Biochemist: A tryptophan stands out in the site on our target, a sigma-70 family RNA polymerase sigma factor from Curtobacterium.

The target reads: MHHTHSDDQLASIAFTTAYRQHSVGLRRFVGAIILDRYMAEDVVHETYLELWRHPERFDPTRADLQSWLRTIAHRRAVDRIRSTQSARDRDVRVGTRDHHDVDRSSDQWDAVFGRPELRAALATLTTKQRDAVVLRYLGEHSTPEVAEHLGVSVGTAKTRVRDGLLALRVQLHEPSSVA

The starting minibinder reads: MSSEEMYRYFRKLVRELWEDLTEEQRELLREIARDWPRMSRRTKAWVIIALTALLREARPRRRRRRGR

Co-folded model of the target and the binder:
Amino acid sequence: MHHTHSDDQLASIAFTTAYRQHSVGLRRFVGAIILDRYMAEDVVHETYLELWRHPERFDPTRADLQSWLRTIAHRRAVDRIRSTQSARDRDVRVGTRDHHDVDRSSDQWDAVFGRPELRAALATLTTKQRDAVVLRYLGEHSTPEVAEHLGVSVGTAKTRVRDGLLALRVQLHEPSSVA
Amino acid sequence: MSSEEMYRYFRKLVRELWEDLTEEQRELLREIARDWPRMSRRTKAWVIIALTALLREARPRRRRRRGR
Repeated sequence: MHHTHSDDQLASIAFTTAYRQHSVGLRRFVGAIILDRYMAEDVVHETYLELWRHPERFDPTRADLQSWLRTIAHRRAVDRIRSTQSARDRDVRVGTRDHHDVDRSSDQWDAVFGRPELRAALATLTTKQRDAVVLRYLGEHSTPEVAEHLGVSVGTAKTRVRDGLLALRVQLHEPSSVA
Repeated sequence: MSSEEMYRYFRKLVRELWEDLTEEQRELLREIARDWPRMSRRTKAWVIIALTALLREARPRRRRRRGR
């Protein structure tokens, strides 16, 4: 017969519970970095796979689970963006797909962010500004922690957060220049 | 985390949750405590993650800056 049914059951329950508790916030966090919803969902799933495979890497005395998951997700998001740009640099451009047919997934992502207009405003930021703002406010990191994540000085991190917030304020106050 | 740090943290989580647990949950935690030395590091990690999740639901995070 088999020996560890309770261990497998415990792992499944713990993982499922953590997934339910954190997936909305994690999708919001990743979606602010990666604007392609399918790529963002892949990053979220890869982040949870790392938790499943290596739960012992989580140290609750150093960070809560939310912060730890967001650190992994940010790293994976950056890697995905870099990988996508390398592929684009080699290949001829094919049409953009950042508005893929996502009726059902789009509704959940929009509800997670709360406002499509905020997501659109975040999309107008430079990648550096968006990363800093997202880490600071959605990731709930201190400015020194943002600096560490981005590999920049604390002063640079402060400037990026400030400039990103100012750009967001302008976008949210300016009438759309759209048709 | 060392195995000893994991056990201390497990005990801390149990203490913080105790009054919010059902009798069935308390019995499960006593069973886990008795089995702890035989549990793998991976299983110990899942116990800690599960209890962290329960504590999050029982005690929603509040802003920490209350002033003194």

How do they meet?

Structural biologist: All structures and shifts in binding here are computed, with no measurement to confirm them. The binder's third helix lies against the site, setting Trp46 among the target's Ala11, Ala14, Phe15, Leu51, Trp52 and Pro55.

Biochemist: The first round is P37D+T52I+A53N. Of these binder residues, only Ala53 has a steady contact, a hydrogen bond from its backbone to target Gln21. Does this reduce affinity?

Structural biologist: No, predicted affinity increases, and this becomes the incumbent. The pose shifts: Ile52 rests against target Phe58 and Pro60, while Asn53 meets target Thr17 and hydrogen-bonds to Ala14's backbone. Either could help, but no change is isolated.

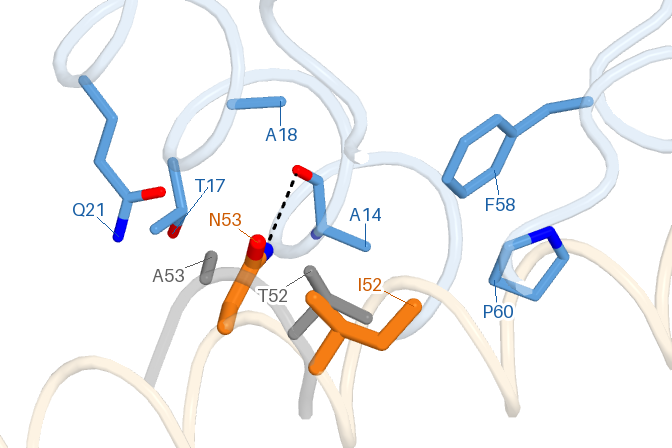
A53N and T52I, old side chains gray and new orange, with target Ala14, Thr17, Phe58 and Pro60 in blue. Only one of the repeated predictions is pictured each time, with dashes for its possible hydrogen bonds; the description keeps to bonds found in a majority of the models.

Biochemist: R68Q alters the binder's last residue, which has no regular partner. Does it weaken or strengthen association?

Structural biologist: Neither, by prediction. Gln68 also stays free, and the incumbent stands.

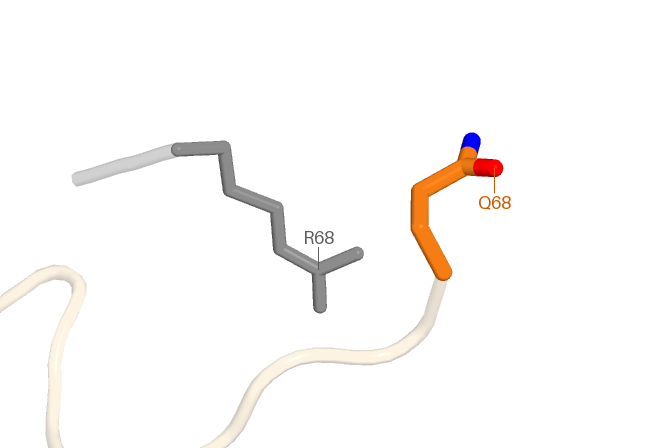
R68Q, with no target residue nearby.

Biochemist: R11M+E31Q+A58V changes one residue per helix, none steadily touching the target. Stronger or weaker?

Structural biologist: Much weaker in the model, with no reliable pose. The contacts don't explain it.

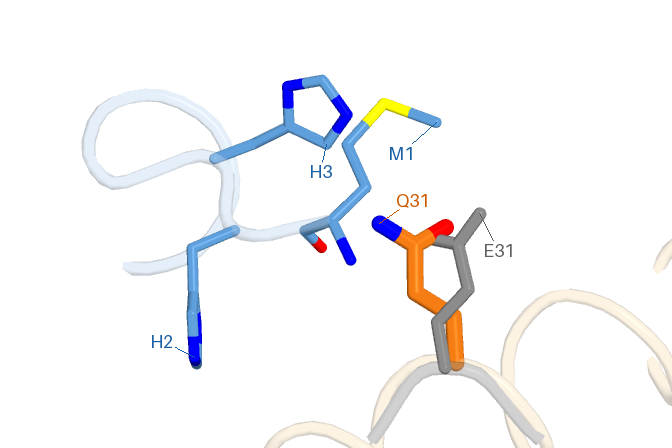
E31Q with target Met1, His2 and His3.

Biochemist: Does R64A, at an unengaged arginine in the binder's tail, reduce affinity?

Structural biologist: No, computed affinity seems steady. Alanine finds no partner either, and Arg64 stays.

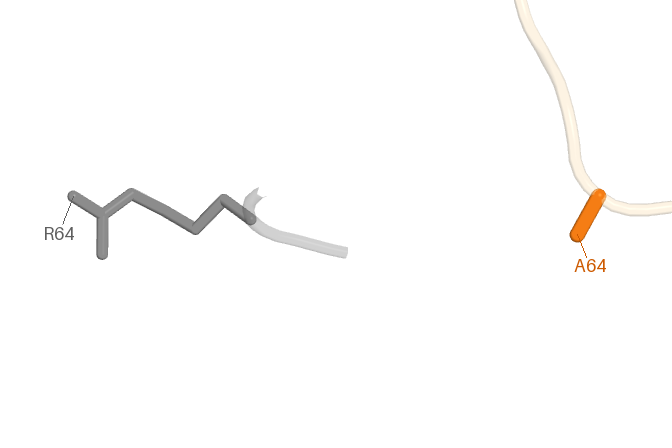
R64A, with no target residue in range.

Biochemist: L28K puts a charge in the second helix, where Leu28 makes no lasting target contact. Does it weaken or strengthen association?

Structural biologist: It greatly strengthens predicted association and gives the new incumbent. Lys28 has no lasting contact either, so the interface offers no explanation. An effect on the binder's fold or charge is conceivable.

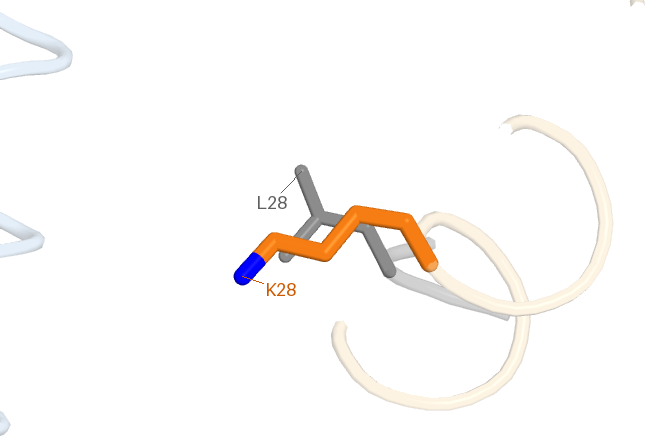
L28K, with no target residue close enough to show.

Biochemist: Binder Ile48 just grazes target Pro60. Would I48M be stronger or weaker?

Structural biologist: Neither; it is predicted to be comparable and isn't kept. Methionine settles against that proline, apparently adding little.

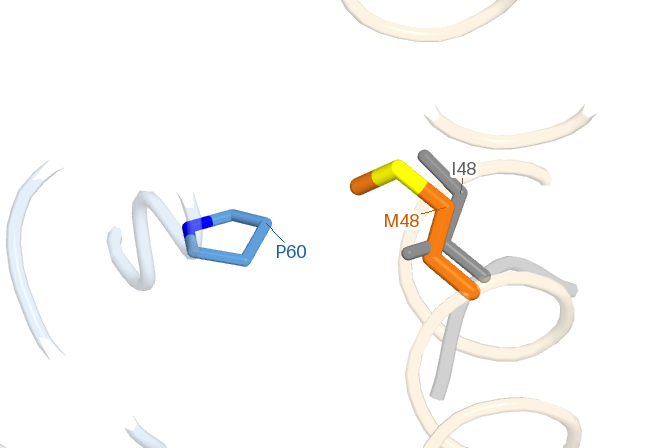
I48M beside target Pro60.

Biochemist: Binder Ile49 leans on target Phe58. Does I49P reduce affinity?

Structural biologist: Yes, modelled affinity falls sharply, and no dependable pose emerges. Proline lacks the amide hydrogen a helix needs, so it probably distorts the binding helix as well as removing isoleucine's contact.

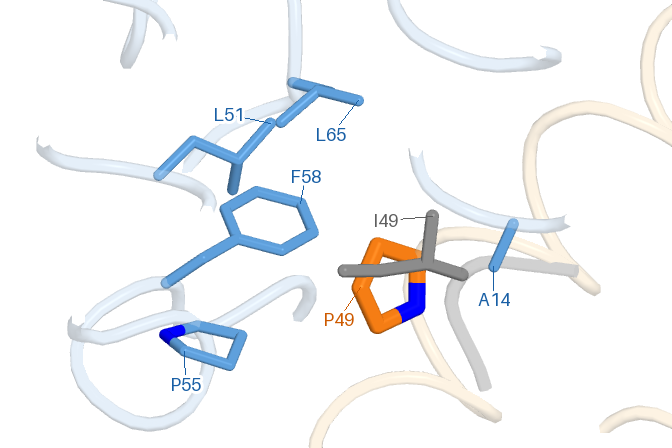
I49P with target Leu51, Pro55 and Phe58.

Biochemist: In Y9F+I49R+A50L, the old residues respectively meet target Pro60 and Thr61, press on Phe58, and brush Leu10 and Ala14. Does association weaken or strengthen?

Structural biologist: It weakens severely in the prediction, leaving the pose uncertain. A charge in a nonpolar patch or crowding at binder position 50 could be responsible.

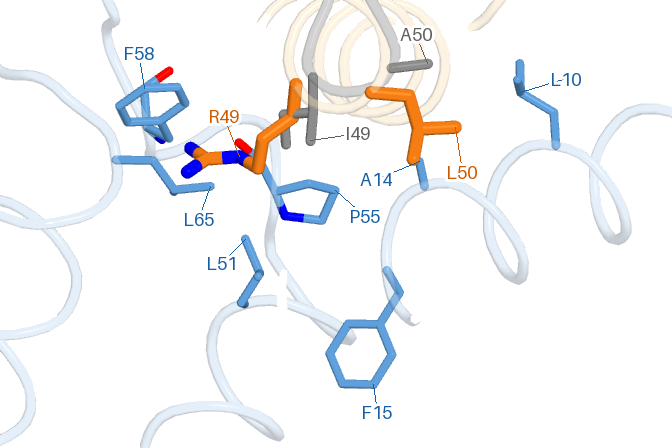
I49R and A50L with target Leu10, Ala14 and Phe58.

Biochemist: W46Y+N53Q+E57S replaces the binder's pocketed tryptophan, the asparagine at target Ala14 and Thr17, and a glutamate skimming target Thr17 and Gln21. Stronger or weaker?

Structural biologist: Far weaker, as computed. Tyr46 hydrogen-bonds to the backbone of target Leu51 and Trp52, Gln53 keeps the asparagine's bond, and Ser57 disengages. Perhaps new hydrogen bonds cannot replace the larger ring's packing, though the changes are confounded.

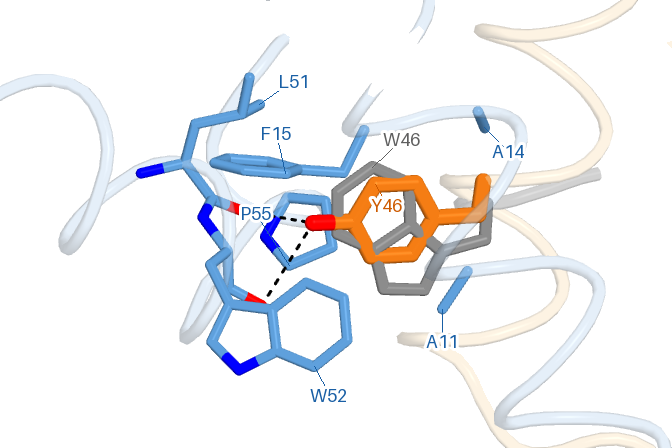
W46Y among target Phe15, Leu51, Trp52 and Pro55.

Biochemist: A45H+W46V+I52M changes that tryptophan, the alanine against target Pro55 and Glu56, and the isoleucine against target Phe58 and Pro60. Does it reduce affinity?

Structural biologist: Yes, expected affinity drops steeply, with no trustworthy placement. Valine may underfill the pocket, and histidine may crowd its rim.

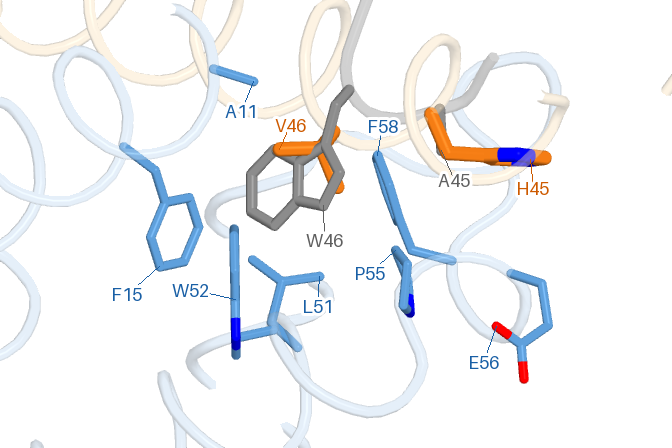
W46V and A45H with target Trp52, Pro55 and Glu56.

Biochemist: Does Y9F alone, at the tyrosine lying on target Pro60 and Thr61, weaken or strengthen association?

Structural biologist: Neither, in the model, so Tyr9 stays. Phenylalanine holds both contacts, suggesting that the hydroxyl is dispensable and that the earlier loss with Y9F came from I49R, A50L or both.

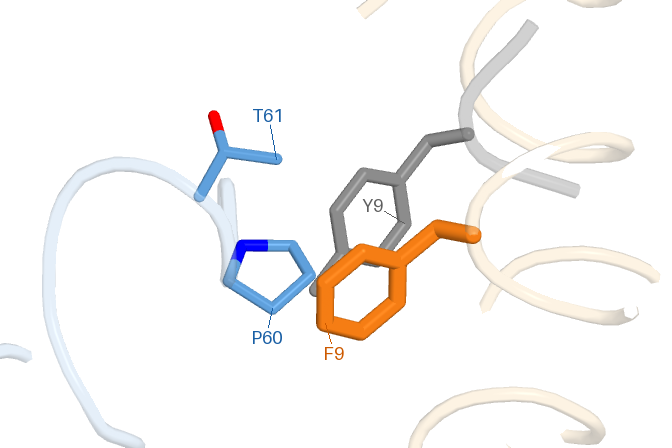
Y9F beside target Pro60 and Thr61.

Biochemist: Y9R+V47I+N53Y changes that tyrosine, the valine on target Leu10, and the asparagine bonded to target Ala14. Stronger or weaker?

Structural biologist: Much weaker, by prediction. Ile47 retains its partner, and Tyr53 reaches further, hydrogen-bonding to target His22. But the Ala14 bond goes, Arg9 loses target Pro60, and Ile52 loses target Phe58. Those losses may outweigh the gains.

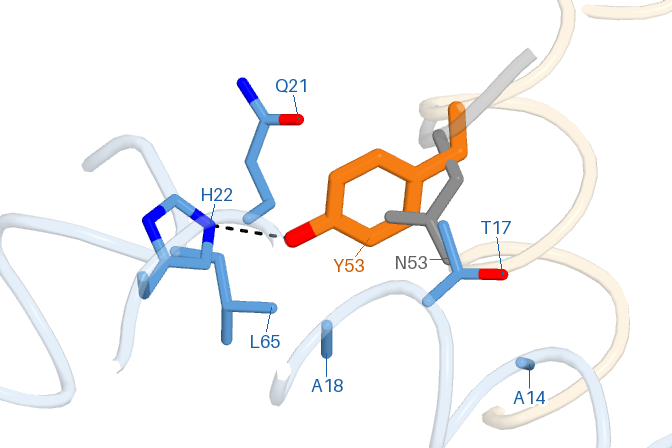
N53Y with target Ala14, Thr17, Gln21 and His22.

Biochemist: Back at binder Ile48, in glancing contact with target Pro60, does I48F reduce affinity?

Structural biologist: No, predicted affinity seems steady, and the incumbent remains. The ring lies against the proline, and binder Ile49 picks up target Ala14. As with methionine, extra contact here seems to buy little.

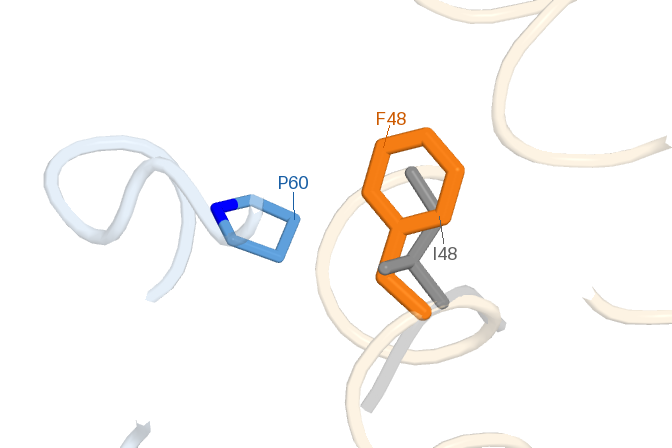
I48F beside target Pro60.

Biochemist: Binder Arg56 rests on target His22. Does R56I weaken or strengthen association?

Structural biologist: Neither, as modelled, and it isn't adopted. Ile56 meets target Gln21 instead, while binder Ile52 slips off target Pro60. The charge appears unnecessary.

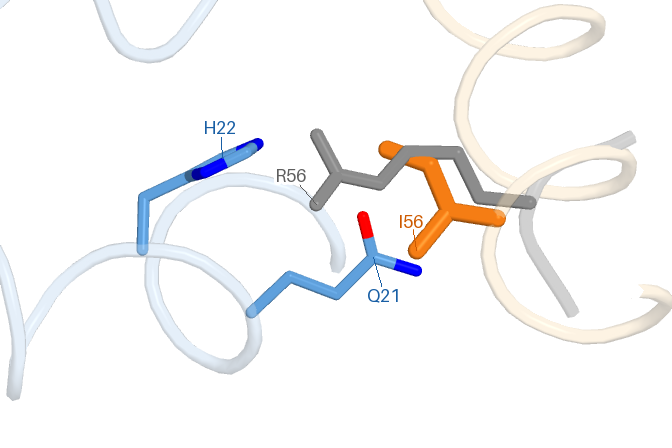
R56I with target Gln21 and His22.

Biochemist: A45M+W46Y+N53S replaces the alanine on target Pro55 and Glu56, the pocketed tryptophan, and the asparagine bonded to target Ala14. Stronger or weaker?

Structural biologist: Far weaker in the calculation. Met45 loses target Glu56, Tyr46 loses target Phe15 and Leu51, and Ser53 drops the backbone bond. A less well filled pocket may contribute, despite new contacts elsewhere.

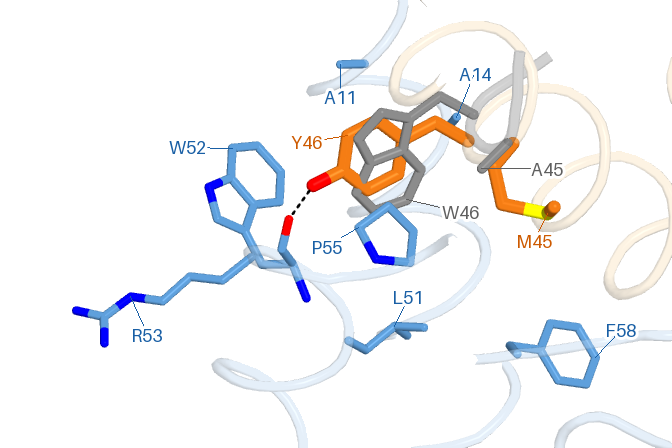
W46Y and A45M with target Leu51, Trp52 and Pro55.

Biochemist: A45G+V47K+R56H changes that same alanine, the valine on target Leu10, and the arginine on target His22. Does it reduce affinity?

Structural biologist: Yes, computed affinity decreases, though less drastically. Lys47 adds a salt bridge to target Asp7, but Gly45 and His56 hardly reach the target. Glycine may cost both packing and helix stability.

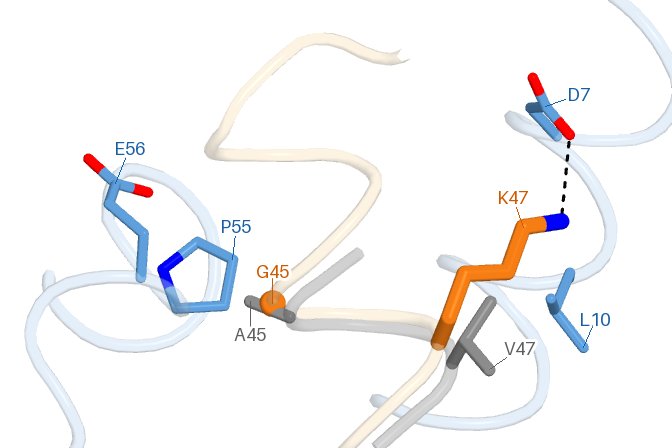
A45G and V47K with target Asp7, Leu10, Pro55 and Glu56.

Biochemist: R41H+W46L+I49F swaps an arginine grazing target Glu56, the pocketed tryptophan, and the isoleucine on target Phe58. Does association weaken or strengthen?

Structural biologist: Predicted association weakens greatly, without a credible pose. Binder positions 46 and 49 remain hydrophobic, so shape probably matters too, though no single change can be blamed.

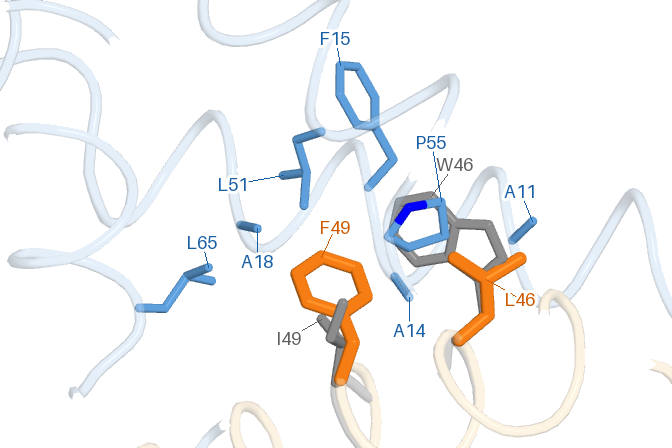
W46L and I49F with target Ala14, Phe15, Leu51 and Pro55.

Biochemist: And W46V by itself, in the pocket around target Phe15, Leu51 and Trp52? Stronger or weaker?

Structural biologist: Much weaker, the model says. Valine reaches only target Leu10, Ala11 and Pro55, and a new salt bridge from binder Glu57 to target Arg20 doesn't compensate. This isolates position 46, where the broad indole probably fills space that valine cannot.

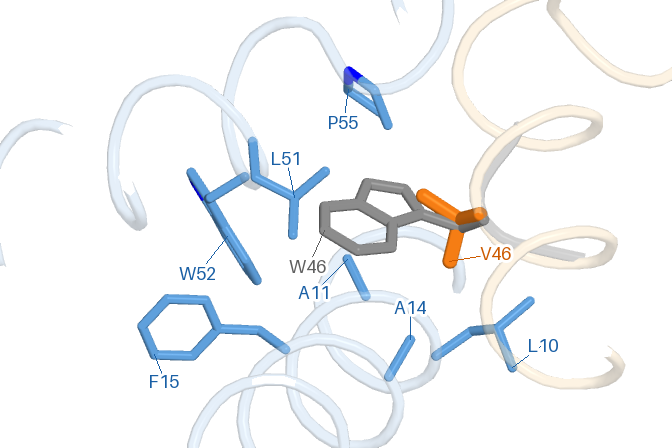
W46V among target Ala11, Phe15, Leu51, Trp52 and Pro55.

Biochemist: Which design comes out best?

Structural biologist: The one carrying L28K+P37D+T52I+A53N, predicted to bind far better than the start, with a confidently modelled interface.

Its sequence is: MSSEEMYRYFRKLVRELWEDLTEEQREKLREIARDWDRMSRRTKAWVIIALINLLREARPRRRRRRGR

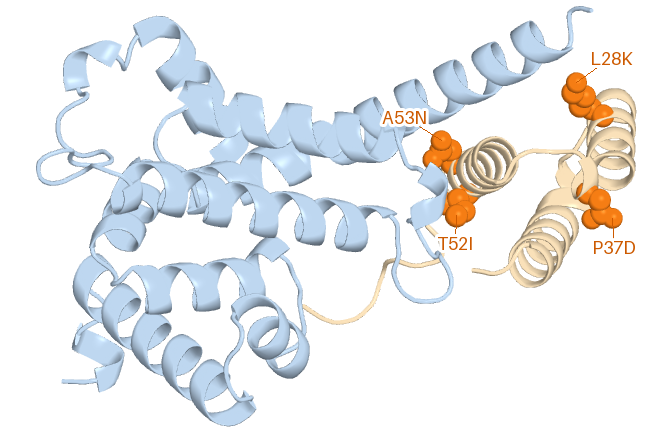
The final complex, target pale blue and binder pale orange, with changed side chains as orange spheres.

Biochemist: So what does this target want from a binder?

Structural biologist: The predictions favor an unbroken helix with tryptophan at position 46, filling the pocket lined by target Phe15, Leu51 and Trp52. Every variant replacing it fares far worse, although only valine is tried alone. Around it, they favor a small Ala45 against target Pro55, isoleucines at 49 and 52 over target Phe58, and Asn53 bonding to the backbone of target Ala14, preferences drawn mostly from combined changes.

At binder position 9, either tyrosine or phenylalanine covers target Pro60 and Thr61, while positions 48 and 56 tolerate the hydrophobic swaps tried without gain. Lys28 is strongly favored for reasons the contacts don't reveal. The predictions argue against a smaller residue at 46 or proline at 49 and, less directly, against charge at 49 or trading close nonpolar packing for extra polar contacts.